# Fitting a helical minibinder to RNA polymerase subunit sigma

The site on this target, RNA polymerase subunit sigma, is a set of helices whose hydrophobic side chains lie among glutamates, lysines and arginines. The chemical problem is to cover the nonpolar surface without stranding a charge away from water. Nothing here is measured: the structures are predicted, and each effect is called from the prediction model's score for the interface.

Target sequence: MEELVLDSGVRKIAIKNEDGDVITVLSINVADADTAERFGQVINKLERISENCEKEAAAWKKEHAQDEVDSDNVDVESVLQANRIRVKYLKQIAAEIDGLFGEDTVKNVYGDFAPDETALVEFVEKIIPVMNKLFGKRYEMTRKRYNSGRKGARA

Starting binder: MSLREIYREFREKNPNPFEYLLAVLLLLLYPLSPFAGDSREYYRRRFLSVIAEVEEEEEEEEEEQ

Predicted structure:
Amino acid sequence: MEELVLDSGVRKIAIKNEDGDVITVLSINVADADTAERFGQVINKLERISENCEKEAAAWKKEHAQDEVDSDNVDVESVLQANRIRVKYLKQIAAEIDGLFGEDTVKNVYGDFAPDETALVEFVEKIIPVMNKLFGKRYEMTRKRYNSGRKGARA
Amino acid sequence: MSLREIYREFREKNPNPFEYLLAVLLLLLYPLSPFAGDSREYYRRRFLSVIAEVEEEEEEEEEEQ
């Protein structure tokens, strides 16, 4: 009987809490070309979300420029609107993380609420080195090929 | 030059989407930071630091070729 052993490309990432308990396990397939395309699509969506966020924040600032006071009369309605804008974009970011790592990833890590800015930065900061390690050789080959092509670069 | 213009040039030069993920997150959180009472300078510095680190790595790799 002849046998073949193939690497599926599936890699597991254990997410732990402060006590060292595994709270969820993420799965990534480093051999799946659809995984790379999915990451690209998520990045494109985050770029569009960033554009919308910048425009909406600027519009809010312009609309409330005369309400900006260092003194005592902060308009409660303006503060509530600002927080609604903030939470809306935090939720959109959380949805894109689920697109990267699977449905319910954010819920399994953080619970039923959208994580705040600090939590999102921490998650992304800590997962990037793991992703680079898992994609290592594939990433290095892509990087070498792209850099050697130097087309359109300014010196 | 705006942070978005810097990001666009960074994206065009660098094929690693994992580096884009942190950069675009910081680009997104930058305009939100006043709404959260956070420092805009913190997000700007973090964003620029991410860009600089990746560009430094590319220069080292080019020297090896």

The binder has three helices, with the central one lying along the site. Each step makes several swaps in the working design, the best so far, so an outcome belongs to the whole group.

## The central helix and its partners

Step 1 is L25E/L29V/F35Y. Binder Leu25 sits among the target's Ile93, Leu120, Val121 and Val124; Leu29 touches target Glu117, and Phe35 lies against the target's Ala57, Trp60, Ala82, Ile85 and Arg86. The swaps are predicted to weaken binding severely. No reliable pose emerges, and the cost of burying a carboxylate at position 25 is a likely contributor.

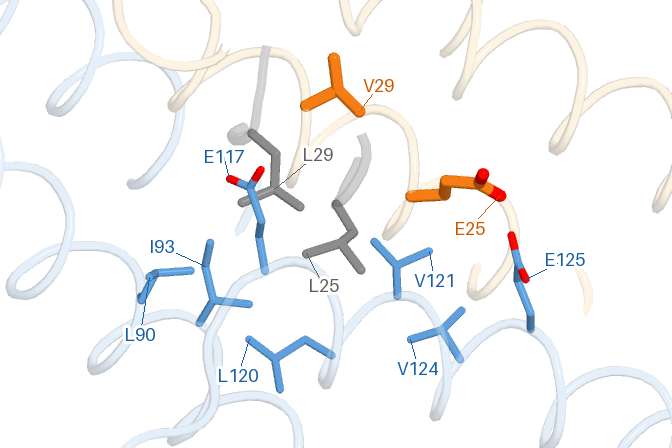
L25E and L29V near target Ile93, Glu117, Leu120 and Val124, with old side chains gray, new ones orange and target residues blue. The close-ups each come from a single predicted structure, whose polar contacts are dashed; the description keeps to bonds found in a majority of the models.

Step 2, R11S/L22V/Q65L, alters binder Arg11, which pairs with target Glu47, and Leu22, which covers target Val124, Glu125 and Ile128. Gln65 has no steady partner. The variant is far inferior by the score. Serine gives up the salt bridge and valine no longer reaches Glu125; either loss could matter.

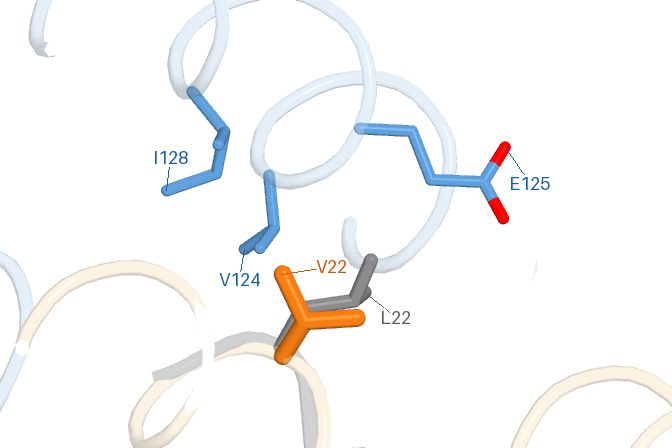
L22V beside target Val124, Glu125 and Ile128.

In step 3, V24A/P31K/A36S, the outgoing residues touch target Leu46 and Glu47 (Val24), Glu54 (Pro31) and Arg86 (Ala36). The combination is predicted to be neutral and is not kept. Binder Lys31 forms a salt bridge with Glu54, perhaps offsetting the contacts lost at position 24 and between binder Arg4 and target Ser50.

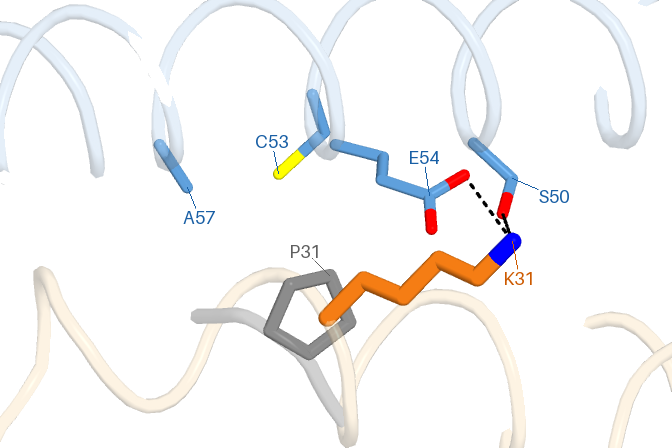
P31K near target Cys53 and Glu54.

Step 4 makes L28F/L32T/E61S. Binder Leu28 fits against target Ile49, Ser50, Cys53 and Ile93, and Leu32 against Cys53, Arg86 and Tyr89; on the third helix, Glu61 pairs with target Arg143. The predicted effect is strongly deleterious. Phe28 retains only Ser50, Thr32 merely grazes the target, and the salt bridge disappears. The ring may be too bulky for its place, and threonine too short and polar.

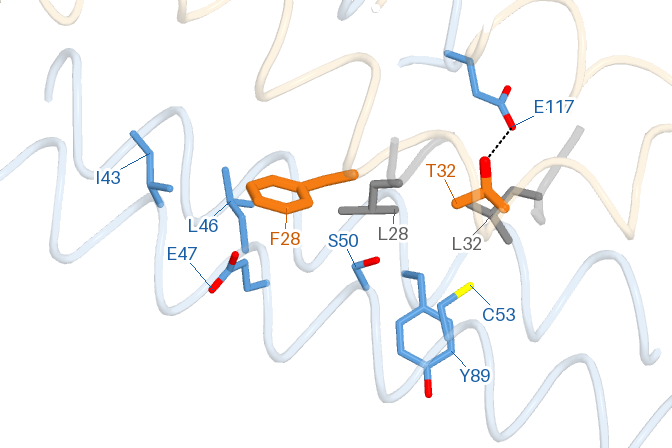
L28F and L32T near target Ser50, Cys53 and Tyr89.

## The first loop and the flanking surfaces

Step 5 is N16W/L21F/F35M. The binder's loop residue Asn16 hydrogen-bonds to target Asn132 and Tyr139, Leu21 meets target Ile43, Leu100 and Val124, and Phe35 occupies the patch by target Trp60. This set is predicted to weaken binding. Trp16 lies instead along target Ala36, Phe39, Gly40 and Ile43, Phe21 trades Ile43 for Leu46, and Met35 misses Arg86. The new packing apparently fails to repay what is lost.

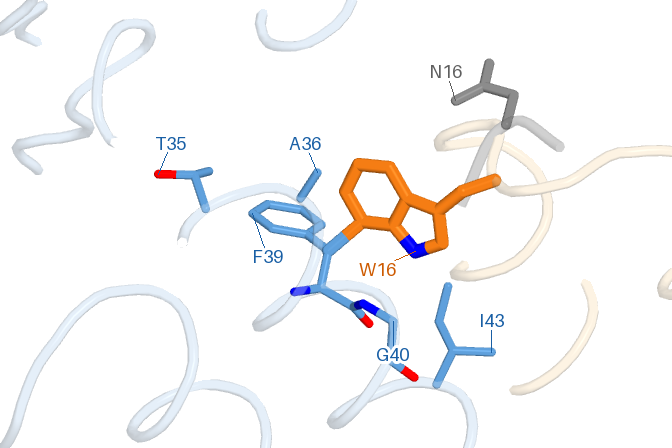
N16W near target Ala36, Phe39 and Ile43, with the old binder superimposed on the new pose.

Step 6, K13Y/R46K/E57K, changes binder Arg46, which pairs with target Glu125, and two residues without steady contacts. By the score it is about level, and the working design stands. Binder Lys46 preserves the salt bridge, suggesting that either positive side chain serves, while Tyr13 reaches target Arg150 without evident benefit.

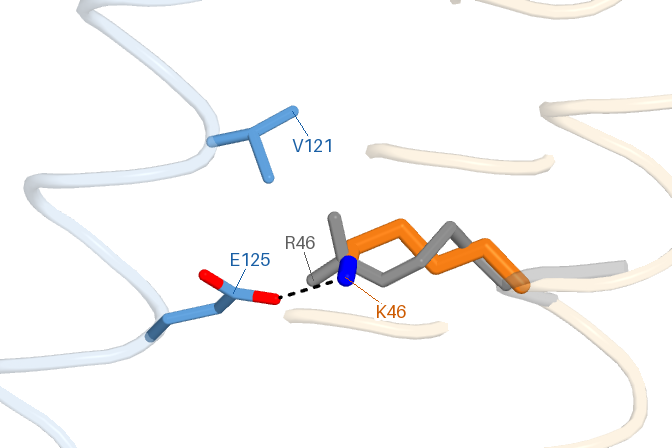
R46K beside target Val121 and Glu125.

Step 7 brings Y7F/L22R/L28K. Binder Tyr7 donates a hydrogen bond to target Glu47, while Leu22 and Leu28 cover the surfaces around target Val124 and Ile49, respectively. Predicted binding weakens sharply. The pose shifts: Phe7 leaves the target, Arg22 touches only Glu125, and Lys28 pairs with Glu54. The new charges seem to favor the acidic rim over the hydrophobic floor.

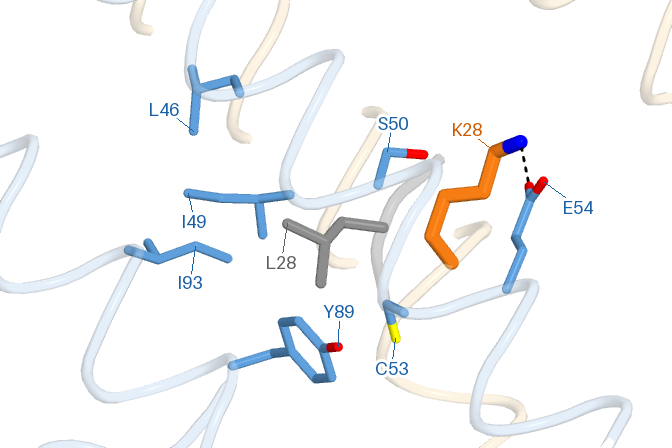
L28K near target Ile49, Ser50, Glu54 and Ile93.

In step 8, K13L/P15Y/V24I, binder Lys13 starts without a steady partner, Pro15 rests on target Tyr146, and Val24 on target Leu46 and Glu47. The result is far inferior by the score. With no dependable pose, contacts cannot explain it, though isoleucine might crowd the interface, or removing proline might loosen the loop.

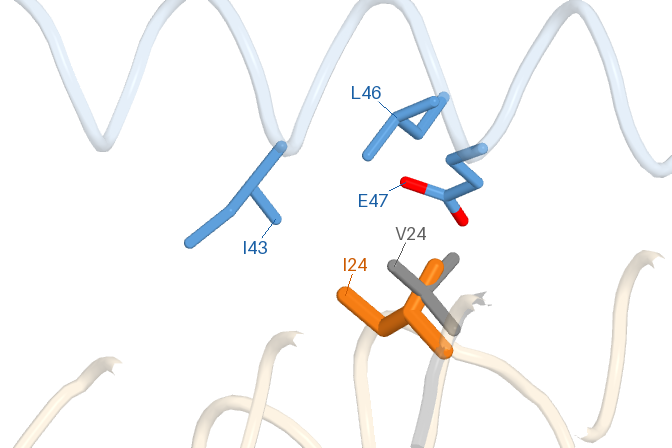
V24I near target Ile43, Leu46 and Glu47.

## The surfaces around target Ser50 and Ile93

Step 9 is V24N/L25F/E62Y. Binder Val24 faces target Leu46, Leu25 fills the cluster around target Ile93 and Val124, and Glu62 lies outside the interface. These swaps are predicted to be highly deleterious. Asn24 only brushes its neighbors and Phe25 keeps just Ile93, although Tyr62 finds target Arg154. An amide and a rigid ring probably fit poorly where compact aliphatic groups sat.

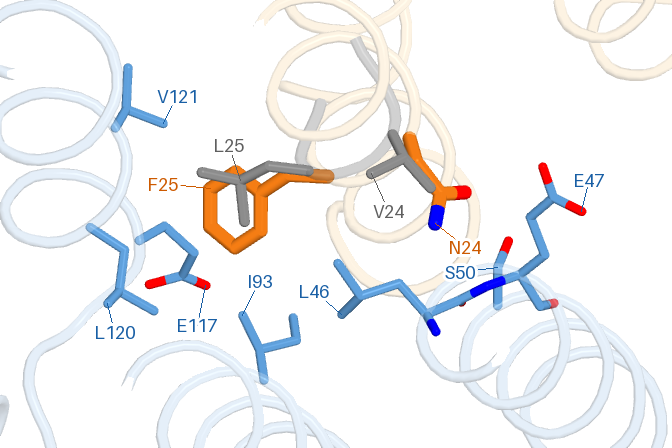
L25F and V24N near target Leu46, Glu47, Ile93 and Leu120.

Step 10, R4Y/L29R/F35T, replaces binder Arg4, which hydrogen-bonds to target Ser50 and pairs with Glu54, along with Leu29 by target Glu117 and Phe35 by target Trp60. The prediction is for much weaker binding. No pose can be trusted, but losing a charged anchor and a broad aromatic contact together is a plausible cause.

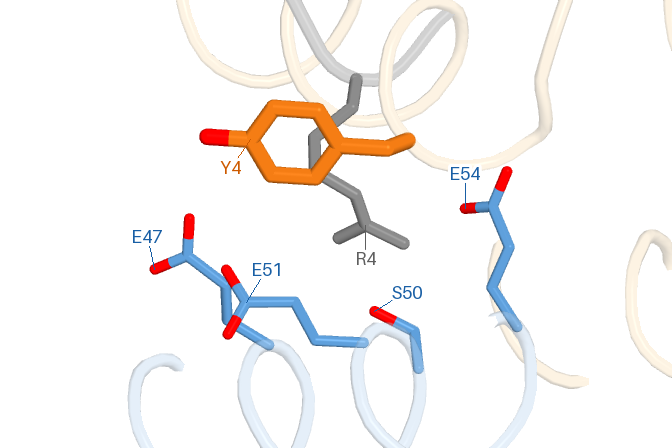
R4Y near target Ser50, Glu51 and Glu54.

Step 11 makes Y20L/L28V/E58V. Binder Tyr20 touches target Ile43, Leu28 sits between target Ile49, Ser50, Cys53 and Ile93, and Glu58 skims target Arg143. The variant is superior by the score and becomes the working design. Leu20 and Val28 keep their predecessors' partners, Val58 hardly engages, and binder Leu27 and Pro31 now reach target Ser50 and Cys53, respectively. A smaller residue at 28 may let the helix settle closer, though no variant tests that swap alone.

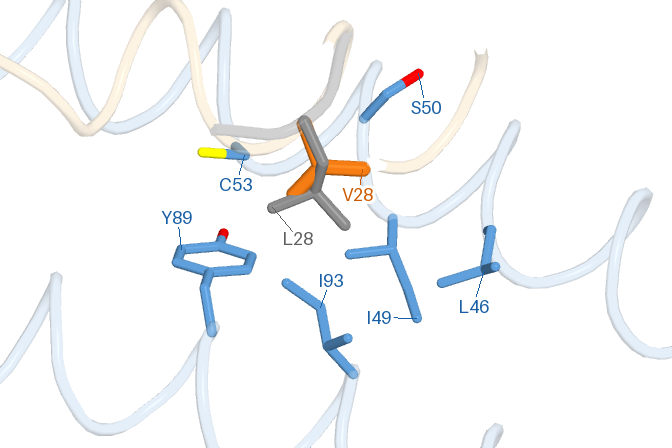
L28V among target Ile49, Ser50, Cys53 and Ile93.

Step 12 applies L32R/R40H/E62D to this new design. Binder Leu32 contacts target Cys53 and Tyr89, Arg40 lies near the like charge of target Lys61, and Glu62 grazes target Lys151. The set is predicted to be deleterious. None of the new residues holds a steady contact, so any relief from repulsion is probably outweighed by the loss of leucine's packing.

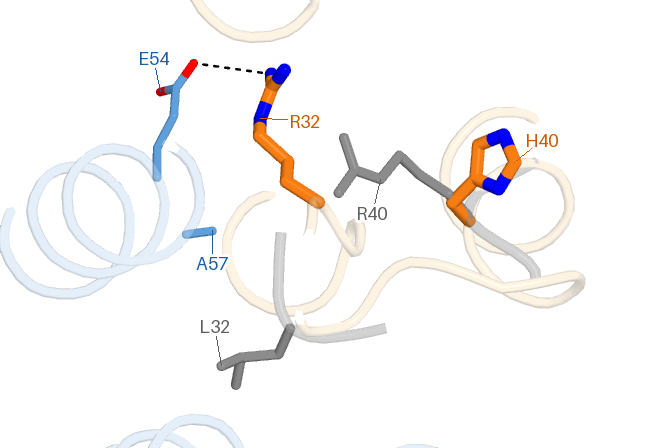
L32R and R40H near target Glu54 and Ala57, with the old binder overlaid on the new pose.

In step 13, P17I/L25I/Q65N, binder Pro17 lightly touches target Ile43 and Tyr139, Leu25 occupies its hydrophobic cluster, and Gln65 now rests on target Arg154. Predicted binding is essentially unchanged, and the swaps are dropped. Ile25 retains only Ile93 and Asn65 disengages, but Ile17 packs against target Phe39, Ile43 and Tyr139. Gains and losses may cancel.

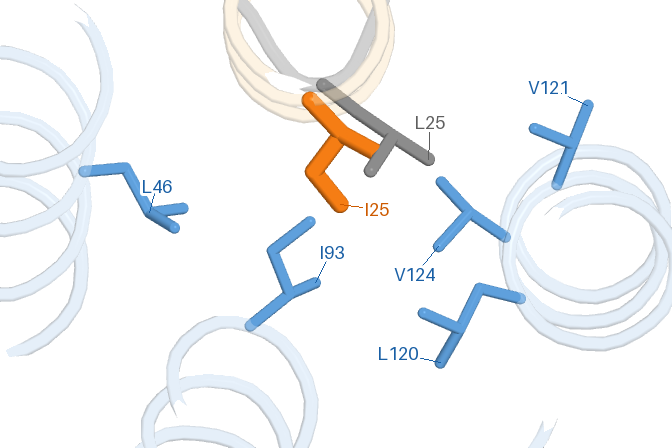
L25I near target Ile93, Leu120, Val121 and Val124.

Step 14 is V24N/L27V/V58I. Binder Val24 lies on target Leu46 and Glu47, Leu27 on target Ser50, and Val58 just reaches target Lys151. By the score, the variant is greatly inferior. Asn24 keeps only Leu46, Val27 scarcely meets Ser50, and Ile58 has no steady partner. As in step 9, asparagine at 24 is suspect. Alanine was tolerated there, so the trouble may be a buried amide more than lost contact.

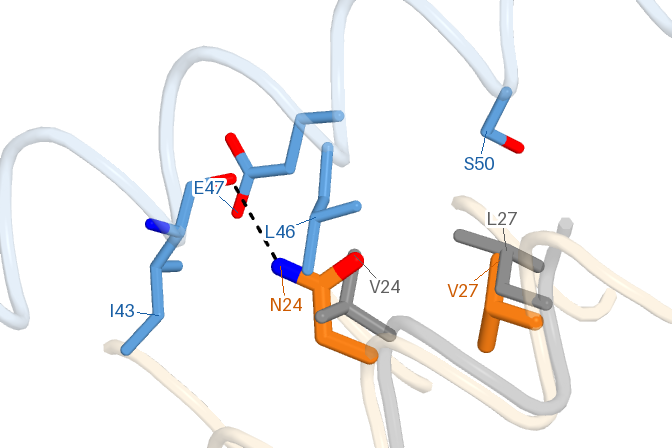
V24N and L27V near target Leu46, Glu47 and Ser50.

## The two ends of the central helix

Step 15, F18I/L21Y/L29G, alters binder Phe18, which nestles among target Phe39, Ile128, Met131, Asn132 and Phe135. It also replaces Leu21, against target Leu100 and Val124, and Leu29, against Glu117. A large weakening of binding is predicted. The model finds no convincing pose. Isoleucine may underfill the aromatic site, tyrosine may bury a hydroxyl, and glycine tends to destabilize helices.

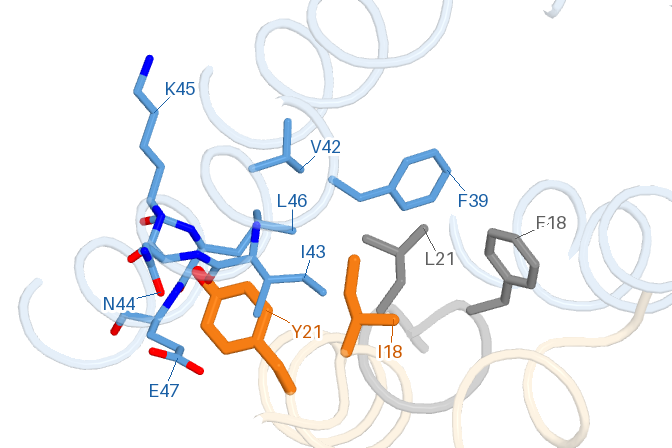
F18I and L21Y near target Phe39, Ile43 and Leu46, with the variant overlaid on the working design's pose.

Step 16 brings E19R/L22A/L26V. Binder Glu19 touches target Ile128, Leu22 spans target Val124, Glu125 and Ile128, and Leu26 skims target Val121. The outcome is predicted to be strongly deleterious. Ala22 reaches only Ile128, Arg19 brushes target Asn132, and Val26 loses touch. Valine, arginine and alanine at 22 have all accompanied large drops, suggesting a need for both length and hydrophobicity.

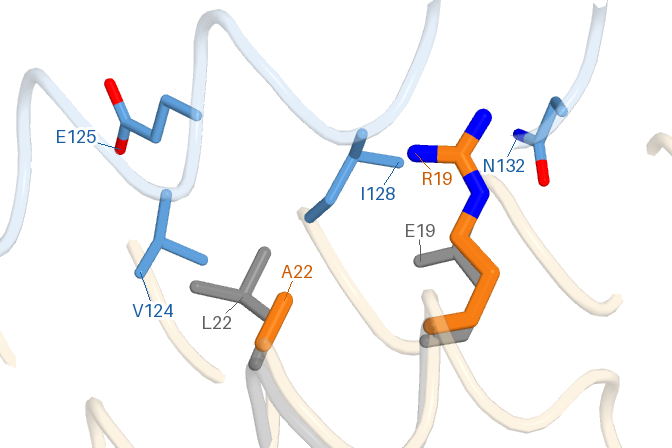
L22A and E19R near target Val124, Glu125, Ile128 and Asn132.

In step 17, L20W/P31F/E61F, the outgoing residues contact target Ile43 (Leu20), Cys53 and Glu54 (Pro31), and Arg143 (Glu61). The predicted effect is neutral, leaving the working design in place. Trp20 and Phe31 keep the same partners, while Phe61 forfeits the salt bridge. These positions probably lie at the edge, with room for bulk.

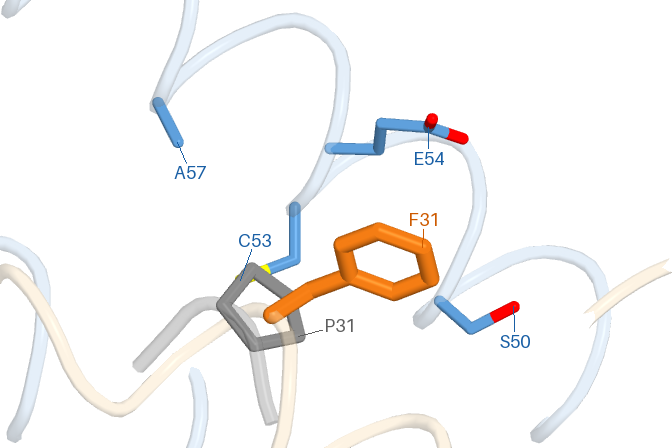
P31F beside target Cys53 and Glu54.

Step 18 is N14V/L20K/P34F. Binder Asn14 grazes target Tyr146 and Arg150, Leu20 rests on target Ile43, and Pro34 only just reaches target Lys61. The swaps are predicted to strengthen binding and are carried forward. Val14 and Lys20 make little or no contact, but Phe34 packs against target Ala57, Trp60 and Lys61, and the backbone of binder Leu27 gains a hydrogen bond to target Ser50. Added aromatic coverage beside Phe35 is the likeliest reason, although the swaps are not separated.

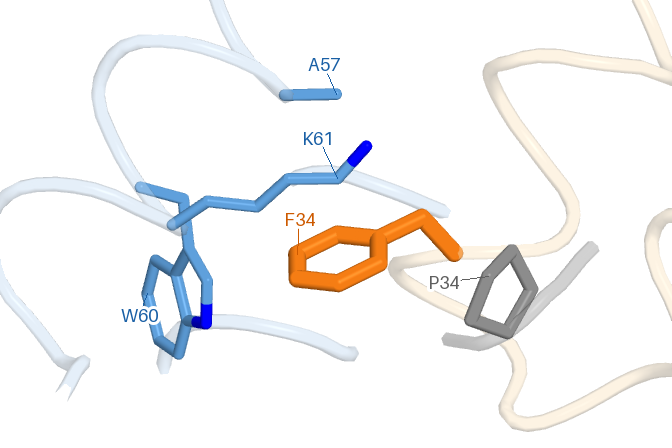
P34F against target Ala57, Trp60 and Lys61.

## What the target asks of a binder

The best design overall comes from step 18. It differs from the start by N14V/Y20K/L28V/P34F/E58V, is superior to it by the score, and has a confidently predicted interface.

Final binder: MSLREIYREFREKVPNPFEKLLAVLLLVLYPLSFFAGDSREYYRRRFLSVIAEVEEEVEEEEEEQ

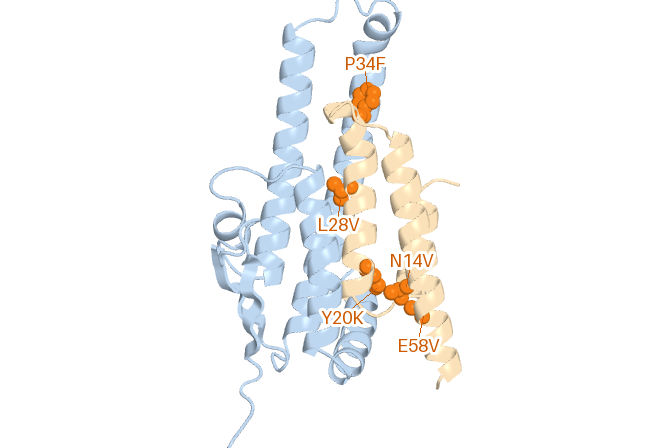
The final complex, with the target pale blue, the binder pale orange and side chains that differ from the start as orange spheres.

Read with the caution that grouped swaps require, the predictions favor a hydrophobic central helix with aromatic residues at both ends. Binder Phe18 lies by target Phe39 and Phe135, while Phe34 and Phe35 cover the region around target Trp60. Between them, the favored side chains are aliphatic: leucine at binder positions 21, 22, 29 and 32, leucine or perhaps isoleucine at 25, valine or alanine at 24, and valine at 28.

At the rim, the preferred designs keep binder Arg4, Tyr7 and Arg11 facing target Glu54 and Glu47, Asn16 bonded to target Asn132, and a positive residue at binder position 46 opposite target Glu125. Binder positions 20 and 31 accept varied chemistry, and the salt bridge from binder Glu61 appears dispensable.

The predictions argue against charges at binder positions 22, 25, 28 and 32, rings at 21, 25 and 28, asparagine at 24, and shortening Leu22 or Leu32. They favor adding bulk beside target Trp60 while keeping the middle of the helix compact and nonpolar.